# A two-helix grip on a sugar transporter subunit

## The starting design and how it sits

The target is the IIA subunit of a lactose/cellobiose PTS transporter from Bacillota, part of a system that passes phosphate along a protein relay as sugar enters the cell. The binder is a 93-residue minibinder. The structures and the verdicts below are all computed, not measured, and any of them could be mistaken.

Target: MEGLELICFEMIAANGSARSYFMEAIAAAKDGDFTEAAALMEEGEKMLEEGHHAHGNLLSQEAGGDKVKVDLLLIHAEDQMMSAETFRIMAGEIIEIYSRLK

Starting design: QNNVRAFLEFFERIAAKIGDRRARRRLRNAAADLAGYLQFLKRFGGDDPASVRSLLKSFLRYLRSLVASAGDDSELLSWSEEELADQMYDFVF

A model of the two together, with the target as the first chain:
């Protein structure tokens, strides 16, 4: 599997993995394990970097003059990237909240 | 909705047999995304069965590639993209 479809699936898989790490980080913080929460956040950020790298292949294709055709799969891949970025931010805030609870 | 749960359990059983943690997580989350995306398409984009089935086959082909790249256990590849896509379509739509 090559081309735009592969890029979209790579984005979906990487960003989905990132969200999964962020959710596990929240669960670790909920259990009071802030060392594990920080480690899981770091793993999730590595997955975001992979998703960003896959997205960069679209940018390179457009810069090379080949317009990317927009379809529902591409829109889905893009919205999963934004979802994962939002989860990173919100997970960080939720972990901070748990660190302040008595 | 029990209709997608069987497919998530199917891919969970495959994922559980993958030793590499990163590959296992990637498969689990890609399979979960497929399930959620089917529900989205049912609500907003299910007007063209042939196009939806084609997308399902492509997505399942990608899931197969994740399994194949994770190890040499050919038993984990004993399923057909086309048959599973048809079953998933019929369960959701």
């Amino acid at each position: 599997m090559e081309g735009l479809e592969l890029i979209c699936f790579e984005m979906i898989a990487a960003n989905g993995s990132a969200r999964s790490y962020f959710m596990e980080a929240i669960a670790a913080a909920k259990d009071g394990d802030f060392t594990e929460a920080a480690a899981l956040m770091e793993e999730g950020e590595k997955m975001l970097e992979e998703g960003h790298h896959a997205h960069g292949n679209l940018l390179s294709q457009e810069a090379g003059g080949d317009k990317v055709k927009v379809d529902l799969l591409l829109i889905h891949a893009e919205d999963q990237m934004m979802s994962a970025e939002t989860f990173r931010i919100m997970a960080g805030e939720i972990i901070e909240i748990y660190s302040r609870l008595k | 909705q029990n209709n997608v749960r069987a497919f998530l359990e199917f891919f969970e059983r495959i994922a559980a047999k993958i030793g590499d943690r990163r590959a296992r997580r990637r498969l689990r989350n890609a399979a979960a995304d497929l399930a959620g995306y089917l529900q989205f398409l049912k609500r907003f984009g299910g007007d063209d069965p042939a196009s939806v089935r084609s997308l399902l086959k492509s997505f399942l082909r990608y899931l197969r590639s994740l399994v194949a790249s994770a190890g040499d256990d050919s038993e984990l590849l004993s399923w057909s993209e086309e048959e599973l896509a048809d079953q998933m379509y019929d369960f959701v739509f």

Two binder helices do the gripping. On helix 2, R22 and R26 form salt bridges with the target's E50, while R25 pairs with the target's E24 and also reaches S20 and Y21. Further along, N29 lies against G16 and S17 of the target, D33 hydrogen-bonds to its H76, and Y37 rests on H76 while bonding to the backbone of L72. Helix 3 is greasier: L55 meets the target's L73, and S58, F59 and Y62 gather around its F9, with S58 also hydrogen-bonding to E5.

Each design below is compared with the parent, meaning the best design so far. A design that beats the parent replaces it; otherwise the parent stays the same.

## The rim of helix 3 and the arginines of helix 2

What does R61E do? R61 sits on helix 3 at the rim of the interface, where it only grazes the target's M1. The mutation swaps a positive charge for a negative one.

Prediction: the new design is superior by the score, so E61 joins the parent. E61 itself still only grazes M1. Elsewhere, N29 picks up a hydrogen bond to the target's S20 and L55 now reaches F9. Those gains may contribute, but nothing E61 touches accounts for them.

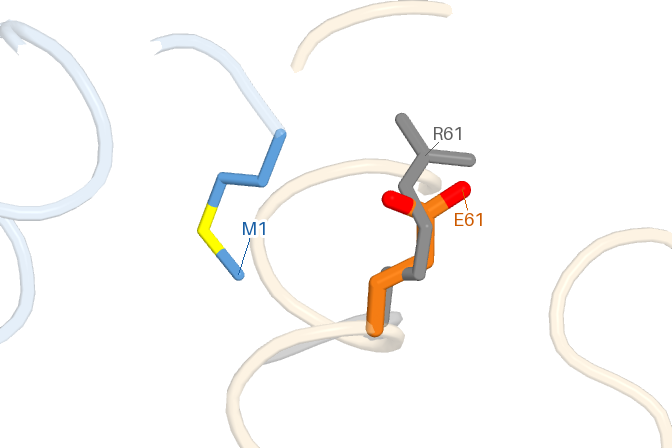
Close-up of R61E near the target's M1, with the old side chain in gray, the new one in orange and the target's residues in blue. Only one of the repeated predictions is pictured each time, with dashes for its possible hydrogen bonds; some don't hold up in repeat predictions, and the text doesn't count them.

Can the two arginines facing E50 be replaced by polar, uncharged residues? The next design carries R22Q/R26S. In the parent, R22 lies on the target's M47 and R26 on its A14, and both form salt bridges with E50.

Prediction: the pair is expected to hurt badly, and the parent stands. The model no longer settles on a trustworthy placement for the binder, so there are no new contacts to read. A likely reason is that neither glutamine nor serine carries the positive charge that answers E50. The two mutations can't be judged separately.

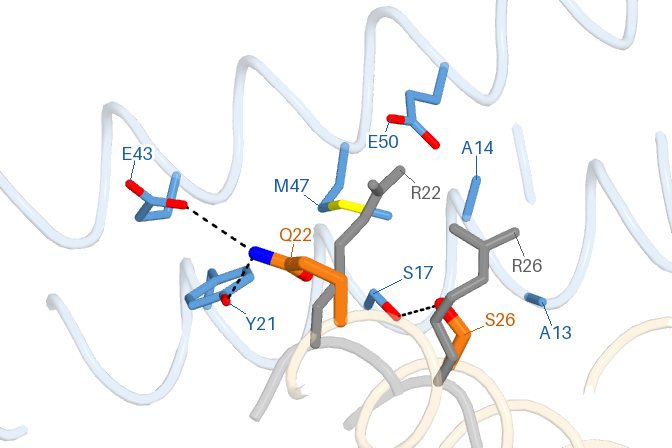
Close-up of R22Q/R26S, with the target's A13, A14, S17, Y21, E43, M47 and E50.

How does an uncharged, oily side chain fare at the rim? E61M puts methionine where the parent's glutamate grazes the target's M1.

Prediction: inferior by the score, so E61 stays. M61 finds no lasting contact with the target, and Y62 lets go of M1. R22 gains a salt bridge with the target's E43 but also comes near the like-charged K46, and R26 now rests on A13. This mixture doesn't clearly explain the loss.

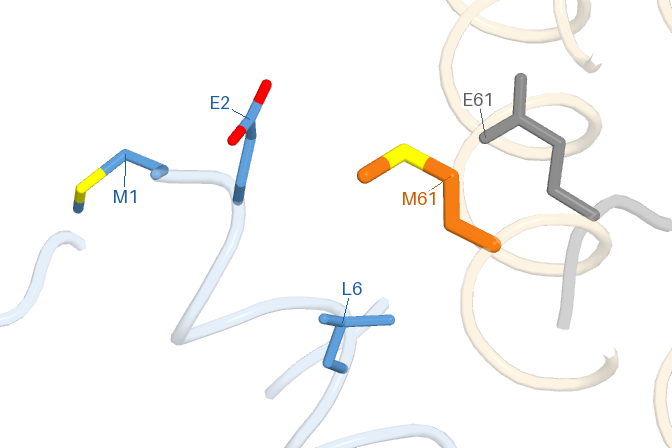
Close-up of E61M, with the target's M1, E2 and L6.

What if the E50-facing pair becomes greasy instead? R22V/R26I replaces the same two arginines, with their salt bridges to the target's E50 and their contacts with M47 and A14, by branched hydrophobic residues.

Prediction: a large predicted loss, and the parent is unchanged. Again the model offers no placement worth trusting. Valine and isoleucine could in principle lie against M47 or A14, but they can't pair with an acidic residue, which probably matters here. As before, the two changes came together.

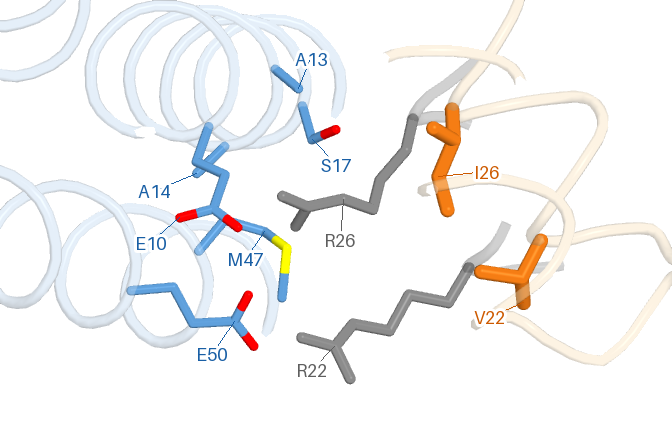
Close-up of R22V/R26I, laid onto the earlier design's pose, with the target's E10, A13, A14, S17, M47 and E50.

## The loop, and the aspartate facing H76

Is there room for an aromatic residue in the loop between the helices? D47Y tests it. D47 makes only glancing contact with the target's L72.

Prediction: the mutation is predicted to be highly damaging, and D47 stays. The binder's position on the target is no longer predicted with any confidence. D47 did so little at the interface that its contacts can't explain the size of the drop.

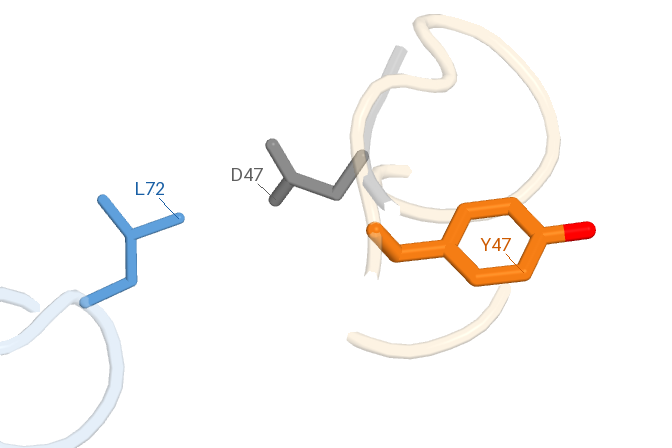
Close-up of D47Y, with the target's L72.

How much depends on the charge at position 33? D33 lies midway along helix 2, against the target's I12 and H76, with a hydrogen bond to H76. D33S keeps a small polar group but removes the negative charge.

Prediction: the modelled interaction gets far weaker, and the parent keeps D33. No dependable pose comes back. Serine is shorter than aspartate and uncharged, so it is probably a poorer partner for the histidine.

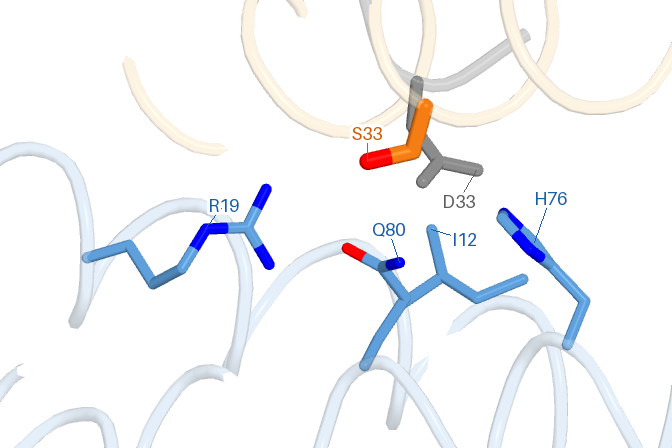
Close-up of D33S, with the target's I12, R19, H76 and Q80.

## From the E24 corner to the F9 patch

What happens when both ends of the interface change at once? R25Y/F59K alters two places. R25 lies on the target's S17 and Y21, hydrogen-bonds to S20 and Y21, and forms a salt bridge with E24. F59, on helix 3, rests against the target's F9.

Prediction: far inferior by the score, so neither mutation is kept. The model can't place this binder reliably. One change removes a charge that faced E24 and the other puts a charge beside a phenylalanine; either could be costly, and this design can't say which.

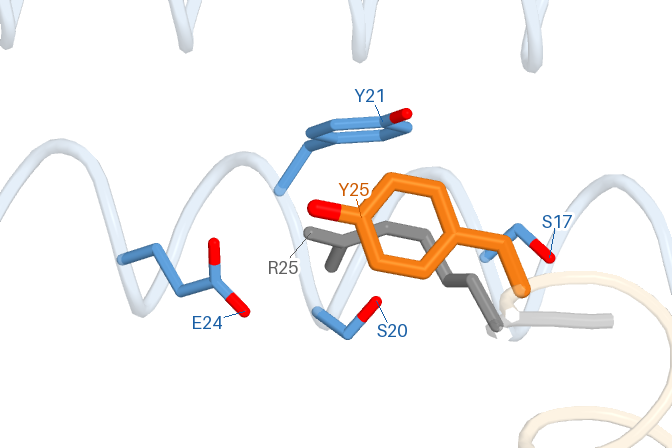
Close-up of R25Y, laid onto the earlier design's pose, with the target's S17, S20, Y21 and E24.

## Position 37, beside L72 and H76

Does position 37 need its tyrosine? Near the end of helix 2, Y37 rests on the target's H76 and hydrogen-bonds to the backbone of L72. Y37I replaces it with a branched aliphatic residue.

Prediction: a large predicted loss, and Y37 remains. The predicted complex loses its confident arrangement. Isoleucine has neither the aromatic ring nor the hydroxyl, and this design can't tell which is missed.

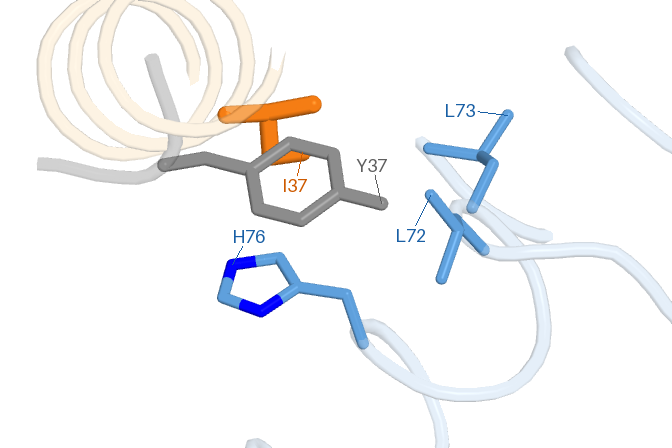
Close-up of Y37I, with the target's L72, L73 and H76.

Would a more flexible aliphatic residue do at the same spot? Y37L starts from the same tyrosine, with the same contacts to H76 and the L72 backbone.

Prediction: the mutation is expected to hurt, though less than isoleucine did, and the parent holds. L37 lies against the target's L72 and H76, and binder L41 also reaches L72. The hydrogen bond to the L72 backbone is gone, as is N29's bond to S20. Leucine fills some of the space but can't supply an aromatic face, which may be part of the cost.

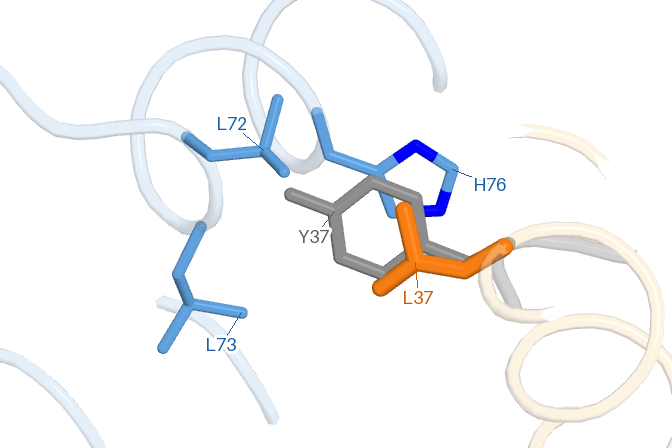
Close-up of Y37L, with the target's L72, L73 and H76.

## Fine-tuning the basic patch

If position 26 keeps its positive charge, does the shape of the side chain matter? R26 rests on the target's A14 and forms a salt bridge with E50. R26K substitutes the slimmer lysine.

Prediction: this one is predicted to be advantageous, and K26 enters the parent. K26 keeps the salt bridge with E50, lies on A13, and makes a hydrogen bond to S17 through its own backbone. R22 turns from E50 to the target's E43, close to K46, and Y37's hydrogen bond moves from the backbone of L72 to that of L73. S58 trades its contact with F9 for one with E5. Keeping the charge in a less bulky side chain may suit this spot.

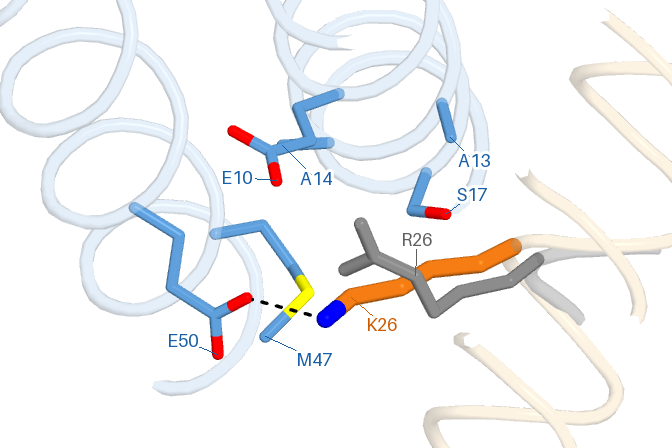
Close-up of R26K, with the target's E10, A13, A14, S17, M47 and E50.

What if the charge at position 25 is reversed while position 37 becomes a flexible hydrophobic? The design is R25E/Y37M. R25 still holds the target's E24, S17, S20 and Y21, and Y37 lies on L72, L73 and H76.

Prediction: the modelled interaction gets much weaker, and the parent is untouched. No convincing pose emerges. A glutamate facing the target's E24 would put like charges together, a plausible problem, but the methionine may share the blame.

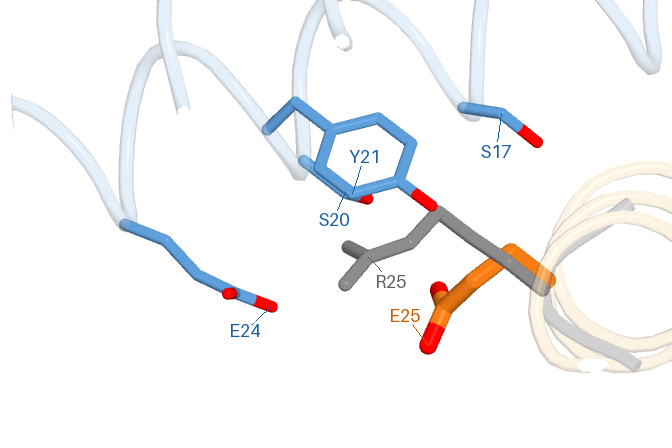
Close-up of R25E, with the target's S17, S20, Y21 and E24.

Does arginine at 26 work with a tyrosine at 59? K26R/F59Y restores the earlier arginine and adds a hydroxyl to the ring facing the target's F9. In the parent, K26 touches A13, S17 and E50.

Prediction: inferior by the score, so K26 and F59 stay. R26 keeps A13 and the salt bridge with E50 but loses the backbone hydrogen bond to S17. Y59 still rests on F9, while L55 no longer does. The losses are modest and the mutations are paired, so the cause stays open.

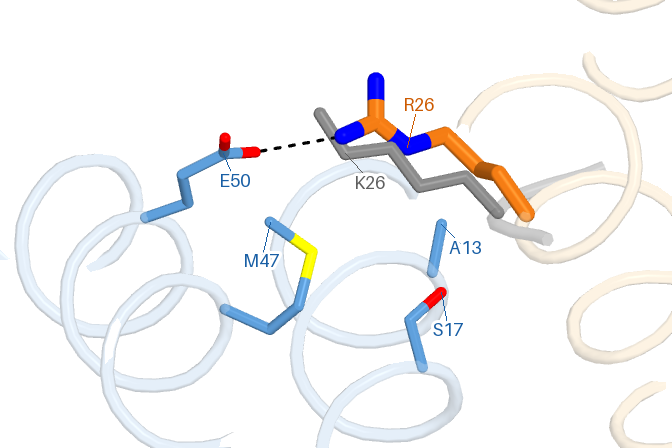
Close-up of K26R, with the target's A13, S17, M47 and E50.

Can the E24 corner do without a side chain at 25 if its neighbour turns acidic? In R25G/N29E, R25 gives up its contacts with S17, S20, Y21 and E24. The parent's N29 lies on G16 and S17 and hydrogen-bonds to S20.

Prediction: a predicted loss, and the parent carries on. G25 has no stable contact with the target. E29 still rests on G16 and S17, without the bond to S20. Glycine has no side chain to answer E24, which may contribute, but the effect of E29 can't be separated out.

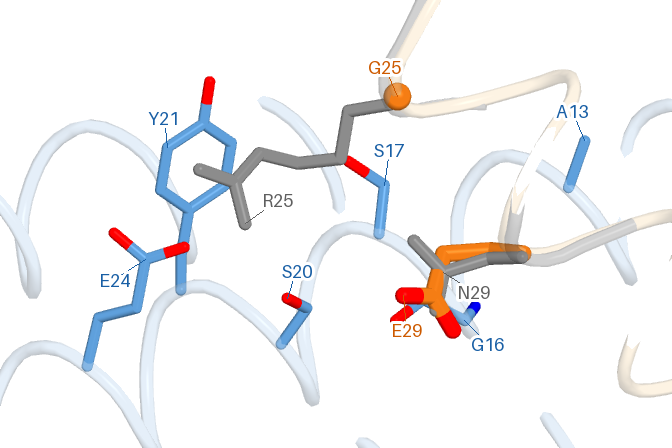
Close-up of R25G/N29E, with the target's A13, G16, S17, S20, Y21 and E24.

## The greasy face of helix 3

Is there space for a larger, ring-bearing residue at position 55? L55 sits between the target's F9 and L73. L55Y tests the swap.

Prediction: the mutation is predicted to be severely damaging, and L55 remains. Y55 keeps L73 but loses F9, and Y37 loses its contacts with L72 and L73, including the backbone hydrogen bond. Tyrosine's bulk may be disturbing its surroundings.

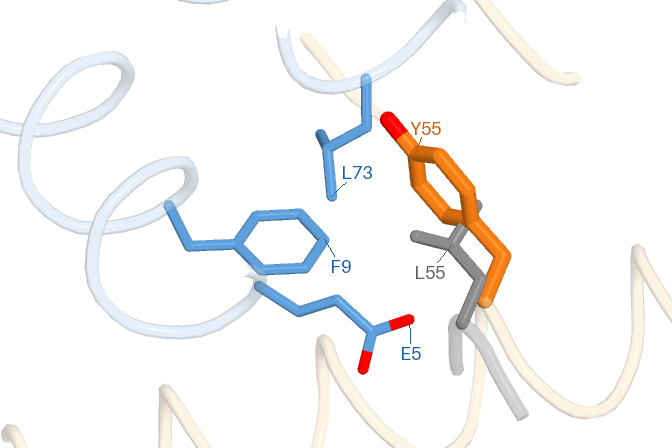
Close-up of L55Y, with the target's E5, F9 and L73.

Does F59 need its ring? F59L keeps the position hydrophobic where the parent's phenylalanine rests on the target's F9.

Prediction: expected to hurt, so F59 stays. L59 still meets F9, K26 reaches M47, and S58 swaps E5 for M1 and F9. Although contact with F9 survives, leucine can't offer ring-to-ring contact, which may explain the loss.

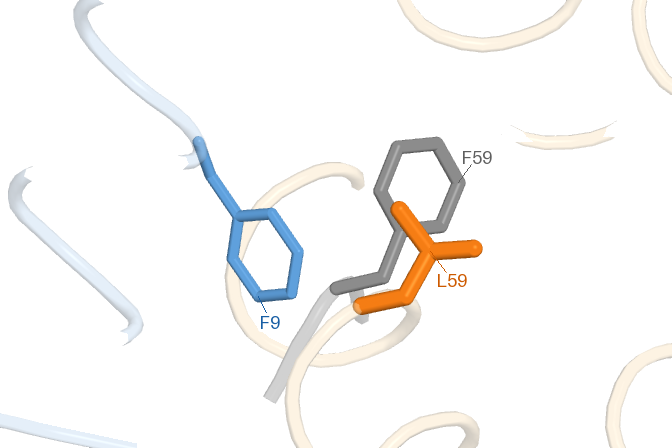
Close-up of F59L, with the target's F9.

## Rings along helix 2

What do two phenylalanines do on helix 2? In L34F/Y37F, L34 only skims the target's F9, while Y37 rests on L72, L73 and H76 and hydrogen-bonds to the backbone of L73.

Prediction: superior by the score, and both mutations enter the parent. F34 now lies firmly against F9. F37 keeps L72, L73 and H76 without the hydrogen bond, while L55 shifts from L73 to E5. The added aromatic contact with F9 probably helps, though the pair can't be split.

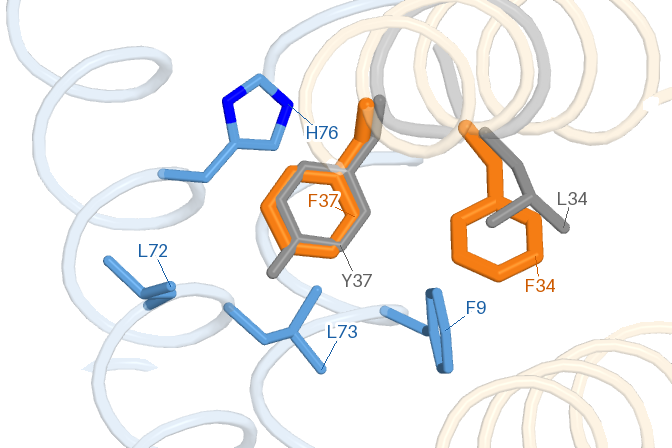
Close-up of L34F/Y37F, with the target's F9, L72, L73 and H76.

## Two positions revisited

What does lysine do at position 59 on its own? F59K now appears without a partner mutation, replacing the ring that rests on the target's F9.

Prediction: a large predicted loss, and F59 stays. The model again gives no reliable placement. A charged side chain is a poor match for a greasy ring. Lysine here is damaging enough alone, though what R25Y added to the earlier double remains unknown.

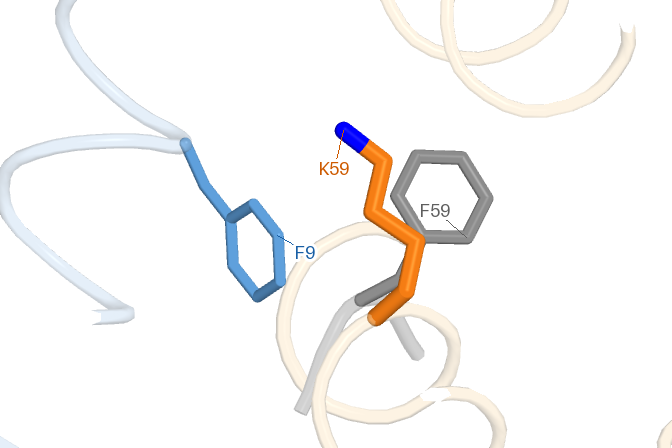
Close-up of F59K, with the target's F9.

Can D33 be traded for something hydrophobic? In D33L, leucine replaces the aspartate that rests on the target's I12 and H76 and hydrogen-bonds to H76.

Prediction: far inferior by the score, and D33 is kept. L33 lies on I12 and Q80, and only its backbone hydrogen-bonds to H76. S58 also loses its contact with E5. Leucine, like serine before it, lacks the negative charge, which is the likeliest common thread.

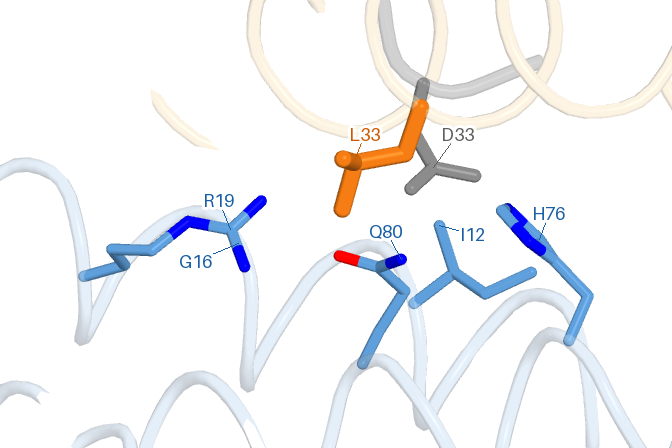
Close-up of D33L, with the target's I12, G16, R19, H76 and Q80.

## Both ends of helix 3

What if helix 3 gains a tyrosine at one end and loses a hydroxyl at the other? The design is S51Y/Y62F. S51 lies near the target's K69, and Y62 rests on F9, E10 and A13.

Prediction: the modelled interaction gets stronger, and both mutations join the parent. Y51 hydrogen-bonds to the target's D71 and to the backbone of L73. F62 keeps its contacts and adds L6. S54 gains a hydrogen bond to E5, L55 returns to L73, and L41 reaches L72. Y51's larger reach and F62's less polar ring both look favorable, but neither can be credited alone.

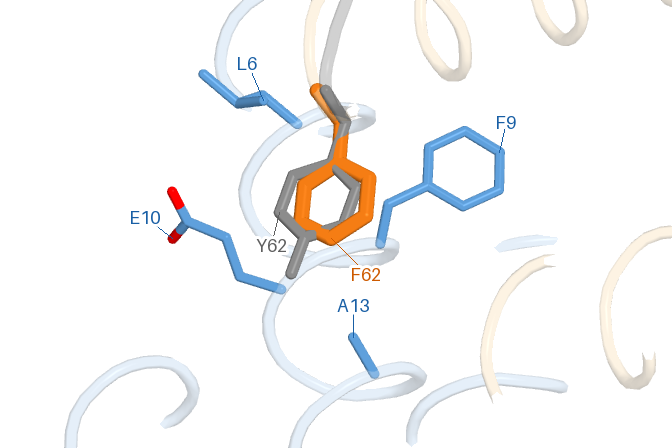
Close-up of Y62F, with the target's L6, F9, E10 and A13.

## The assembled interface

That last parent is the best design overall, predicted to be far superior to the starting one. It carries R26K, L34F, Y37F, S51Y, R61E and Y62F.

Best design: QNNVRAFLEFFERIAAKIGDRRARRKLRNAAADFAGFLQFLKRFGGDDPAYVRSLLKSFLEFLRSLVASAGDDSELLSWSEEELADQMYDFVF

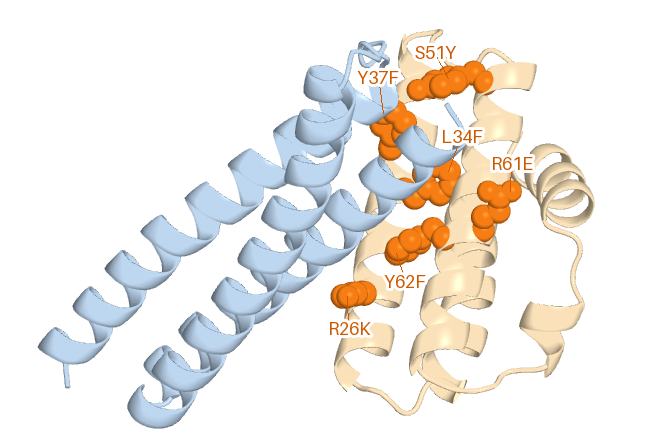
The whole final complex, with the target in pale blue, the binder in pale orange and the side chains that differ from the start as orange spheres.

## What this target wants from a binder

The predictions favor positive charge at the start of helix 2. R22 and K26 face the target's acidic E43 and E50, and both designs that removed the two charges together fared far worse. At position 26, lysine is preferred to arginine. R25 probably matters for E24, S20 and Y21, but it was only ever changed alongside another residue, so that lesson is tentative.

At position 33, keep aspartate for H76: serine and leucine each brought a large loss on their own. At position 37, favor an aromatic ring against L72, L73 and H76. Isoleucine and leucine both hurt, while phenylalanine did well with F34 beside it, so the tyrosine's hydroxyl seems dispensable.

Around the target's F9, the predictions favor greasy side chains, especially rings. Phenylalanine is the best choice seen at 59, where leucine is worse and lysine far worse. F34 and F62 fit the same pattern, though each arrived with a partner. Position 55 favors leucine over the larger tyrosine. At the far end of helix 3, Y51 offers a promising polar link to D71, with the same caution about credit.

Two preferences lack a clear explanation: glutamate at position 61, and the aspartate at loop position 47, where tyrosine was very costly. What to avoid is clearer: uncharged residues in place of both basic side chains facing E43 and E50, a lost negative charge beside H76, and a charged side chain against F9.